The starting design is a helical minibinder of 75 residues, modelled against a GntR family transcriptional regulator from Actinomadura. It rests mainly on its first two helices.

Target sequence: MLITIDETLNIPLADQIAAAVRGAVIRGDFAPGDRLPPAREVATALGVNLHTVLRGYQQLREEGLVDMRRGRATTIAASADAAGLAITEHIRSLVDLARRSGLDEHDLHTAISRAFGTT

Starting binder: PPIPADDMSYNQFIRFIALVAKRAGSDKDIEEVSAEYFIKWNDGEIDDEELFRQVAKVFGVDASDVEELFEEILQ

Folding the sequences together gives this model.
């Protein structure tokens, strides 16, 4: 199943649902124009409140990742940017690693500049 | 002519249901009602008039009050 959750995590279920869809877009399992499962089907399959699924889908709509309009299936937005999403997630991971390693923002800027400024 | 409701977001819909509940003095679960009726309405199972009548019945208020609050959210 493309959308999975773990109720034992200390992360709200709506946030987990949104993250699962983002991950599927990054992996290429969802492409612009692809239909997401209807929210009621997801709620039934995962055993979660329908409200929780709708909150997750609404968050994705606010981020511009999905198109959620009346009378239409919820779909991945035509403007969805899998590469941009992937870059954002890699940056988040890099920042987390830097913080654990005692590196600050200046250190990361220097490293990034070196990577772009290859001579 | 009635105000088109073709693109109300789920967040706006929750606000709409919360206003109806407040008008009615109801302690019903806003999240449960919102999710149920948003899907019915958004999927086209019920139209705007049916939405107003059904929500009015849920909260024990006049359908015209529900319509008024719906249109207020769309402003």
């Amino acid at each position: 199943m493309l959308i999975t959750i773990d109720e034992t995590l200390n992360i709200p279920l709506a946030d987990q649902i949104a993250a699962a869809v983002r991950g599927a877009v990054i992996r290429g399992d969802f492409a612009p124009g692809d239909r997401l499962p209807p929210a009621r089907e997801v709620a039934t399959a995962l055993g979660v409140n329908l409200h929780t699924v709708l909150r997750g889908y609404q968050q994705l709509r606010e981020e511009g990742l999905v198109d959620m309009r009346r009378g239409r299936a919820t779909t991945i937005a035509a403007s969805a940017d899998a590469a941009g999403l992937a870059i954002t997630e890699h940056i988040r991971s890099l920042v987390d690693l830097a913080r654990r390693s005692g590196l600050d923002e200046h250190d990361l800027h220097t490293a990034i500049s070196r990577a772009f400024g290859t001579t | 002519p009635p105000i088109p409701a073709d693109d109300m977001s789920y967040n706006q819909f929750i606000r709409f249901i919360a206003l109806v509940a407040k008008r009615a003095g109801s302690d019903k679960d806003i999240e449960e009602v919102s999710a149920e009726y948003f899907i019915k309405w958004n999927d086209g199972e019920i139209d705007d008039e049916e939405l107003f009548r059904q929500v009015a019945k849920v909260f024990g208020v006049d359908a015209s009050d529900v319509e008024e609050l719906f249109e207020e959210i769309l402003q």

Every structure and every effect on binding described here is predicted by computation, and none is measured.

From binder helix 1, Y10 lies against target H51, L54, R55 and Q58. From helix 2, A35, F38 and I39 cover the hydrophobic patch around target L50 and L54, while W41 and N42 meet the target loop carrying R70. Each step makes replacements in the baseline, the best design so far, and is judged against it.

Step 1 makes A35S and W41Y in helix 2. A35 sits against target L50 and H51, while W41 leans on target R70 and hydrogen-bonds to it through the backbone. The predicted effect is neutral, and the baseline stays. Both new residues keep those contacts, although binder D48 loses its salt bridge to R70. Staying small at 35 and aromatic at 41 probably preserves the fit.

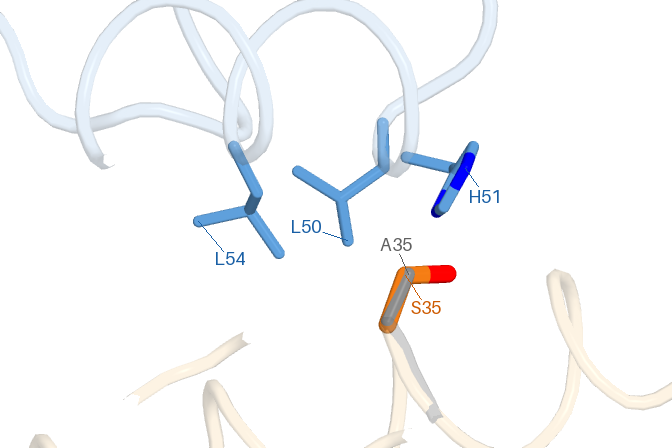
A35S beside target L50, H51 and L54, with the old side chain gray, the new one orange and target residues blue. The close-ups each come from a single predicted structure, whose polar contacts are dashed; only those that persist from model to model count as bonds in the text.

Step 2 pairs W41D with N42W. Both old residues lie against target R70, and N42 also hydrogen-bonds to the backbone of target R70 and G71. The variant scores below the baseline and is dropped. It cannot be placed reliably on the target, so its contacts are unknown. Losing the ring at 41 or crowding the target loop at 42 could be responsible.

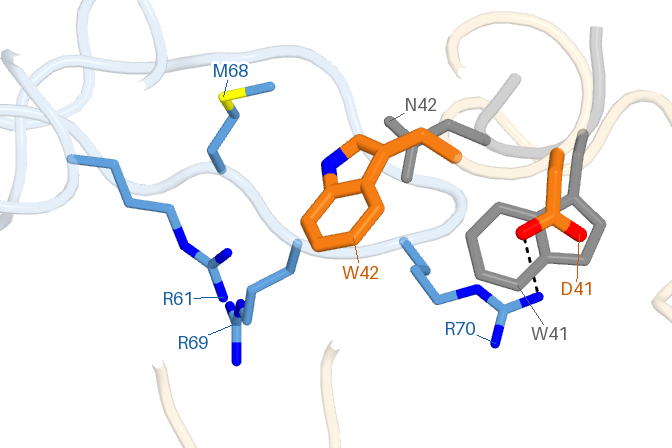
N42W and W41D with target R61, M68, R69 and R70.

Step 3 makes N11T and N42M. In helix 1, N11 hydrogen-bonds to target R55 and E62, while N42 holds the target loop's backbone. The modelled interface improves greatly, and this becomes the baseline. T11 only grazes target Q58 and E62. M42 keeps the backbone bond to target G71 and spreads over M68, R69 and R70, as binder F38 leaves M68. A flexible nonpolar chain plausibly suits this surface of methionine and arginine stems, though either replacement could supply the gain.

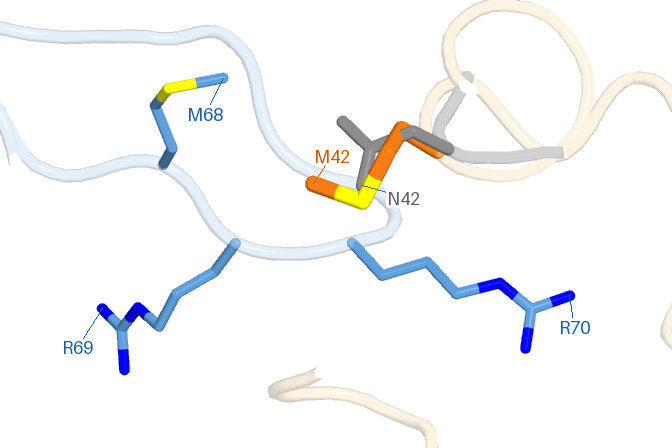
N42M beside target M68, R69 and R70.

Step 4 combines D6Y, in the binder's opening loop, with W41K. D6 just brushes target R70, the residue on which W41 rests. The pair is predicted to destabilize the complex severely and is discarded. Y6 finds no lasting contact, and K41 puts a positive charge near R70, although binder D7 gains contact with that arginine. Repulsion and the missing ring are likely costs.

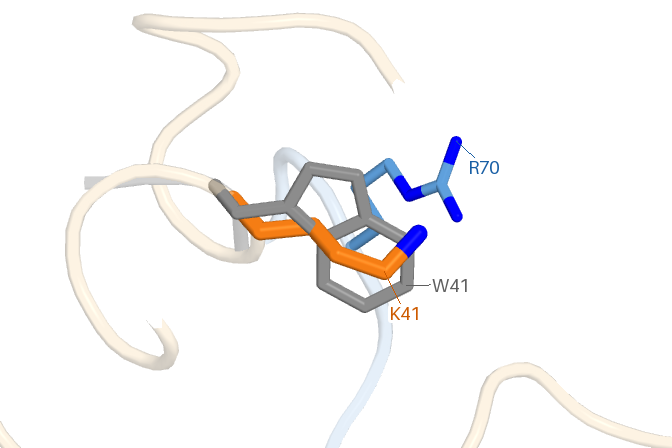
W41K beside target R70.

Step 5 makes Y10F and M42F. Y10 lies along the target helix and hydrogen-bonds to its H51, while M42 covers target M68 through R70. The result scores far below the baseline and is not kept. No dependable arrangement of the complex emerges, so any reason is tentative: phenylalanine lacks the tyrosine hydroxyl at 10, and is wider and stiffer than methionine at 42.

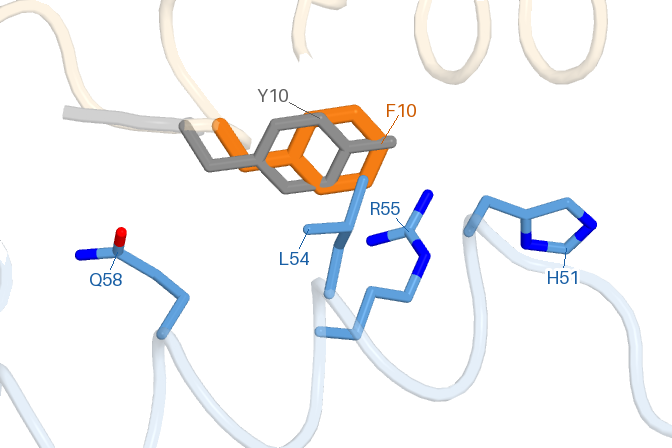
Y10F with target H51, L54, R55 and Q58.

Step 6 brings D6S and S9I to the opening loop, where D6 skims target R70 and S9 skims target Q58 and R61. Together they are expected to hurt, so the baseline stands. I9 settles against Q58 and R61, S6 remains marginal, and the backbone of binder I46 gains a hydrogen bond to R70. These contacts do not explain the decline, though removing a negative charge near an arginine may contribute.

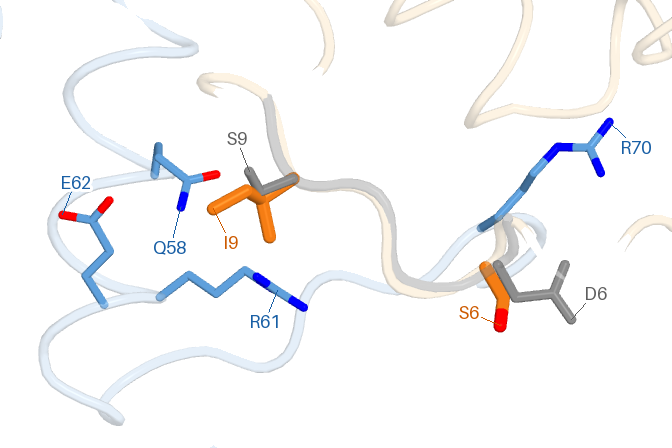
S9I and D6S with target Q58, R61, E62 and R70.

Step 7 makes E49D in helix 3 and E72A in helix 4, where neither glutamate has a sustained contact with the target. The variant scores about level with the baseline and is not adopted. The new residues also stay out of the interface, which probably explains the indifference.

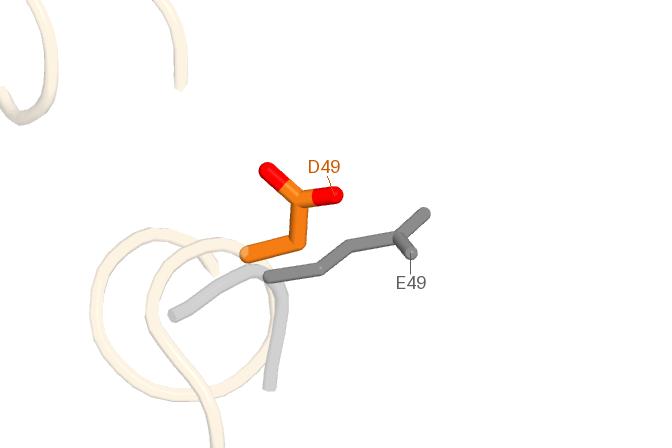
E49D, with no target residue near enough to draw.

Step 8 pairs I30L with W41F in helix 2. I30 lies outside the interface, whereas W41 rests on target R70. The modelled interface is about as good as before, and the baseline stays. L30 remains uninvolved, and F41 keeps both the packing and the backbone bond. Binder D6 and D7 gain backbone bonds to target R70 and R61 respectively, while binder D48 loses its salt bridge. As with tyrosine, a smaller aromatic ring seems sufficient at 41.

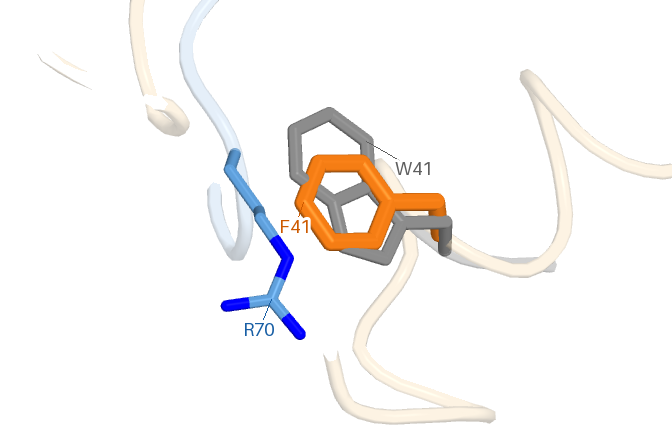
W41F beside target R70.

Step 9 makes two loop replacements, D7E and G44E. In this baseline D7 hardly reaches target R61, and G44, just past helix 2, has no regular partner. The predicted effect is positive, and both are carried forward. E7 bonds to R61 through its backbone, E44 lies against target R70 and G71, and binder I46 gains a backbone bond to R70. An acidic side chain in place of glycine may complement this basic loop, but its share is not isolated.

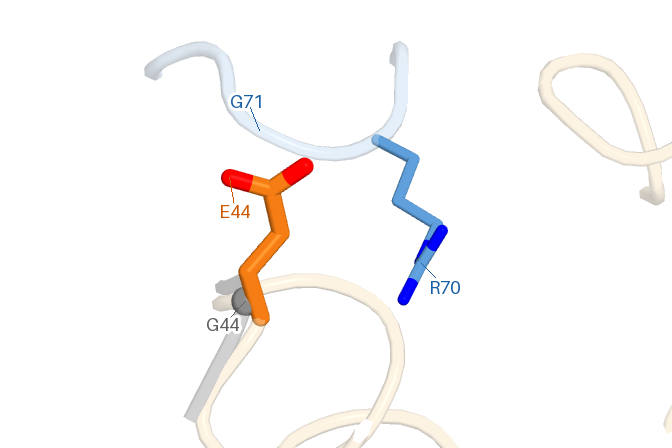
G44E beside target R70 and G71.

Step 10 combines I39V, D48T and E72A. I39 contacts target L50 and L54, D48 in helix 3 forms a salt bridge with target R70, and E72 is outside the interface. The trio is predicted to stabilize the complex and becomes the baseline. V39 keeps both leucines and adds target R40. T48 nearly lets go of R70, which now pairs with binder D6 and E44. A72 still has no partner and was part of a neutral pair in step 7, so the fit at 39 or the rearranged charges are likelier causes.

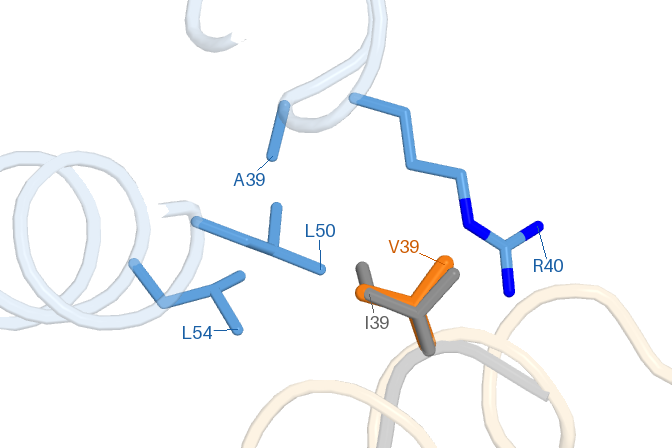
Binder I39V with target A39, R40, L50 and L54.

Step 11 makes E7D and E44V. By now E7 only brushes target R61, while E44 touches target G71 and forms a salt bridge with R70. The pair is expected neither to help nor to hurt, and is left behind. D7 stays marginal, and V44 still leans on R70. The bridge at 44 disappears, as do those from binder D6 to target R70 and binder E45 to target R40, suggesting that packing at 44 may matter more than charge.

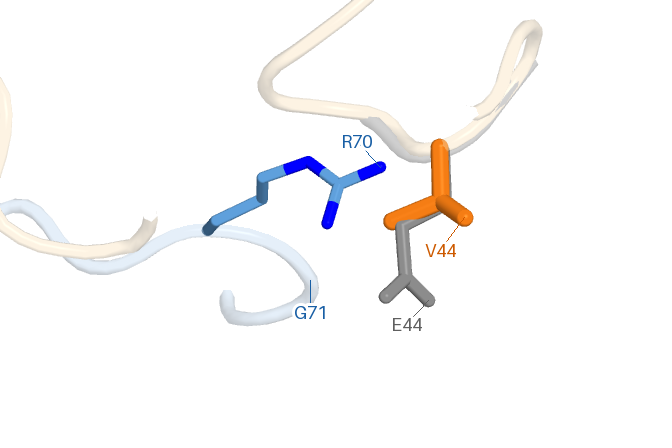
E44V beside target R70 and G71.

Step 12 pairs E31P with D47S. In helix 2, E31 touches and hydrogen-bonds to target H51, while loop residue D47 grazes target R70. The predicted effect is negligible, so the baseline holds. P31 keeps the contact without the bond, S47 stays peripheral, and binder D6 trades its salt bridge to R70 for a backbone bond. The hydrogen bond at 31 appears dispensable.

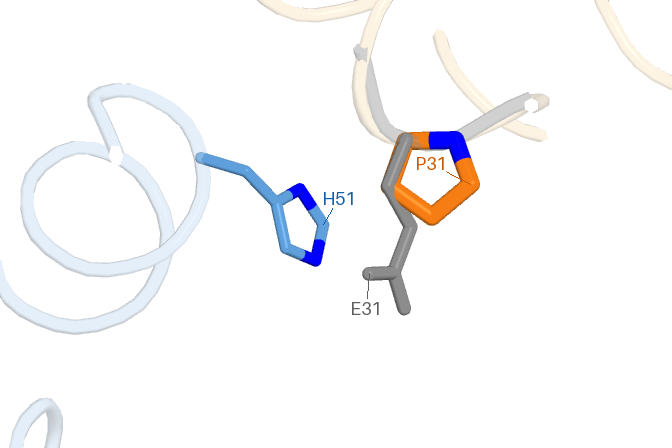
E31P beside target H51.

Step 13 makes D6F, D43P and D47L. D6 forms a salt bridge with target R70, D47 skims the same arginine, and D43, at the end of helix 2, skims target R40. The modelled interface deteriorates sharply, and the variant is dropped. Its position on the target is too uncertain to read contacts. Removing three acids near arginines could weaken the predicted attraction, and proline may distort the helix end.

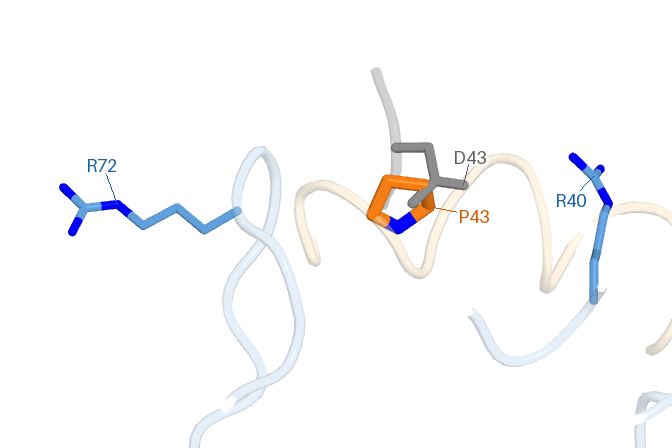
D43P, laid onto the earlier design's pose, with target R40 and R72.

Step 14 combines E7D with L69F. E7 lightly touches target R61, and binder L69, in helix 4, is outside the interface. The variant scores on a par with the baseline, which is retained. Neither new residue engages the target further. Binder D6 again loses its salt bridge to target R70, apparently at little cost.

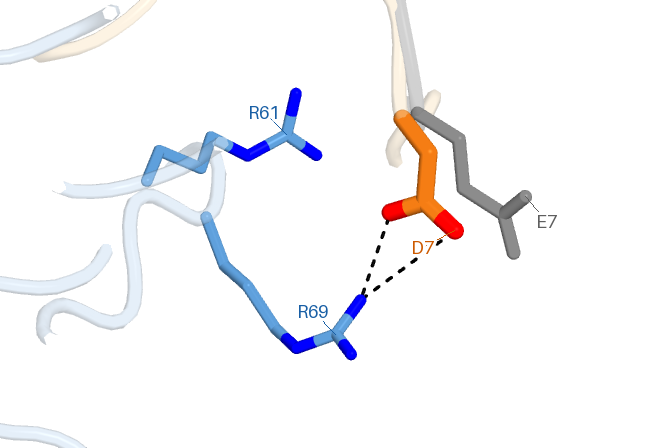
E7D with target R61 and R69.

Step 15 makes S9H and W41S. S9 sits at the fringe of target Q58 and R61, and W41 lies against target R70. The predicted effect is strongly negative, and neither is kept. The binder shifts: H9 hydrogen-bonds to R61 and binder E7 pairs with target R69, but S41 touches R70 without the backbone bond. Binder M42 also loses its bond to target G71, and V39 its contact with target R40. Serine may be too small to hold the target loop in register.

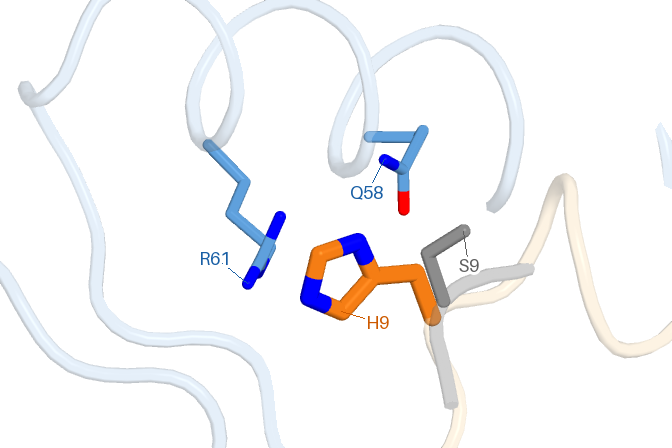
S9H beside target Q58 and R61.

Step 16 tries S9T and W41E, again replacing the serine near target R61 and the ring on target R70. This pair is expected to hurt badly and is discarded. T9 rests on R61, and E41 forms a salt bridge with R70 but loses the backbone bond. Binder F13 and F38 pick up contact with R70, while M42 comes off target R69 and R70. A complementary charge seems a poor substitute for a broad aromatic face, although T9 may share the cost.

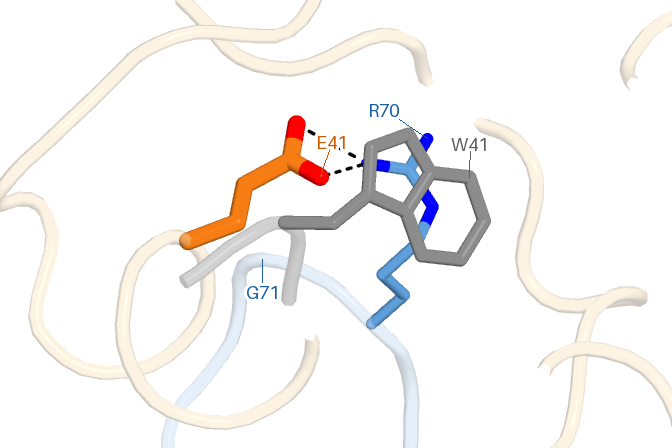
W41E beside target R70 and G71.

Step 17 combines E7D, F38Y and V39R. E7 grazes target R61, F38 rests on target L54, and V39 contacts target R40, L50 and L54. The variant scores below the baseline and is set aside. D7 gains a salt bridge to R61 and Y38 keeps L54, but R39 leaves L54 and brings its positive charge near R40, which loses its bridge to binder E45. Repulsion and poorer hydrophobic cover are the likely reasons.

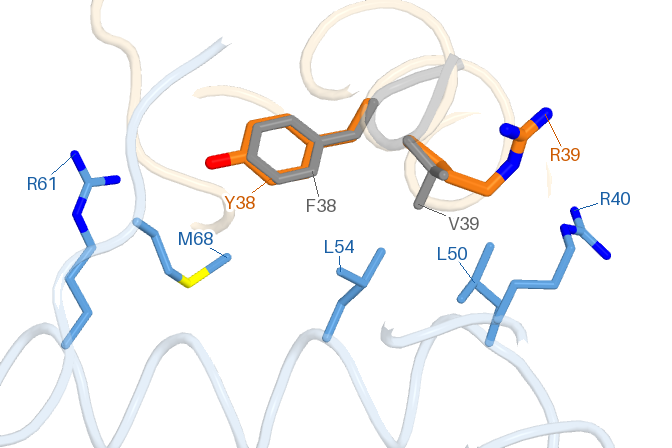
V39R and F38Y with target R40, L50, L54, R61 and M68.

The best design overall is the baseline from step 10, carrying D7E, N11T, I39V, N42M, G44E, D48T and E72A. It scores far above the start, and its interface is predicted with confidence.

Final binder: PPIPADEMSYTQFIRFIALVAKRAGSDKDIEEVSAEYFVKWMDEEIDTEELFRQVAKVFGVDASDVEELFEAILQ

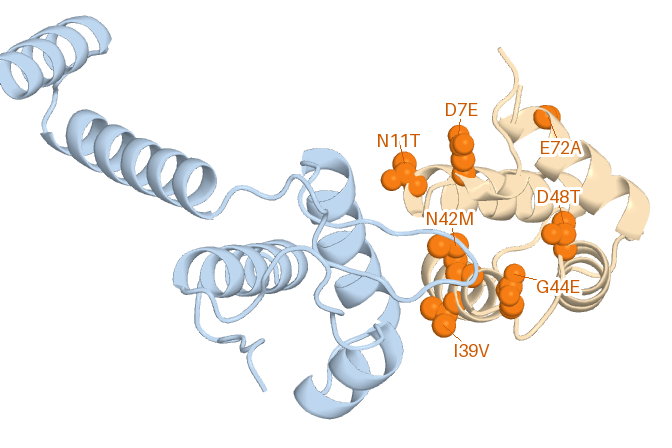
The final complex, with the target pale blue, the binder pale orange and side chains that differ from the start as orange spheres.

Against this target, the predictions favor a binder that covers two neighboring surfaces. On the target helix running from L50 through Q58, binder Y10 and F38 supply aromatic packing, supported by a small residue at 35 and a compact hydrophobic one at 39. On the target loop from M68 to G71, the favored binder has an aromatic ring at 41 (tryptophan, tyrosine or phenylalanine), a flexible methionine at 42 and a side chain at 44 that reaches R70, with backbone hydrogen bonds from 41, 42 and 46.

Around these contacts, the predictions favor an acidic rim, such as binder D6, E44 and E45 facing target R70 and R40, although individual salt bridges appear expendable. They disfavor small or charged residues at 41, large rings at 42, positive charge at 39 and wholesale removal of the rim's acids, with the caution that each of these lessons comes from replacements made in combination.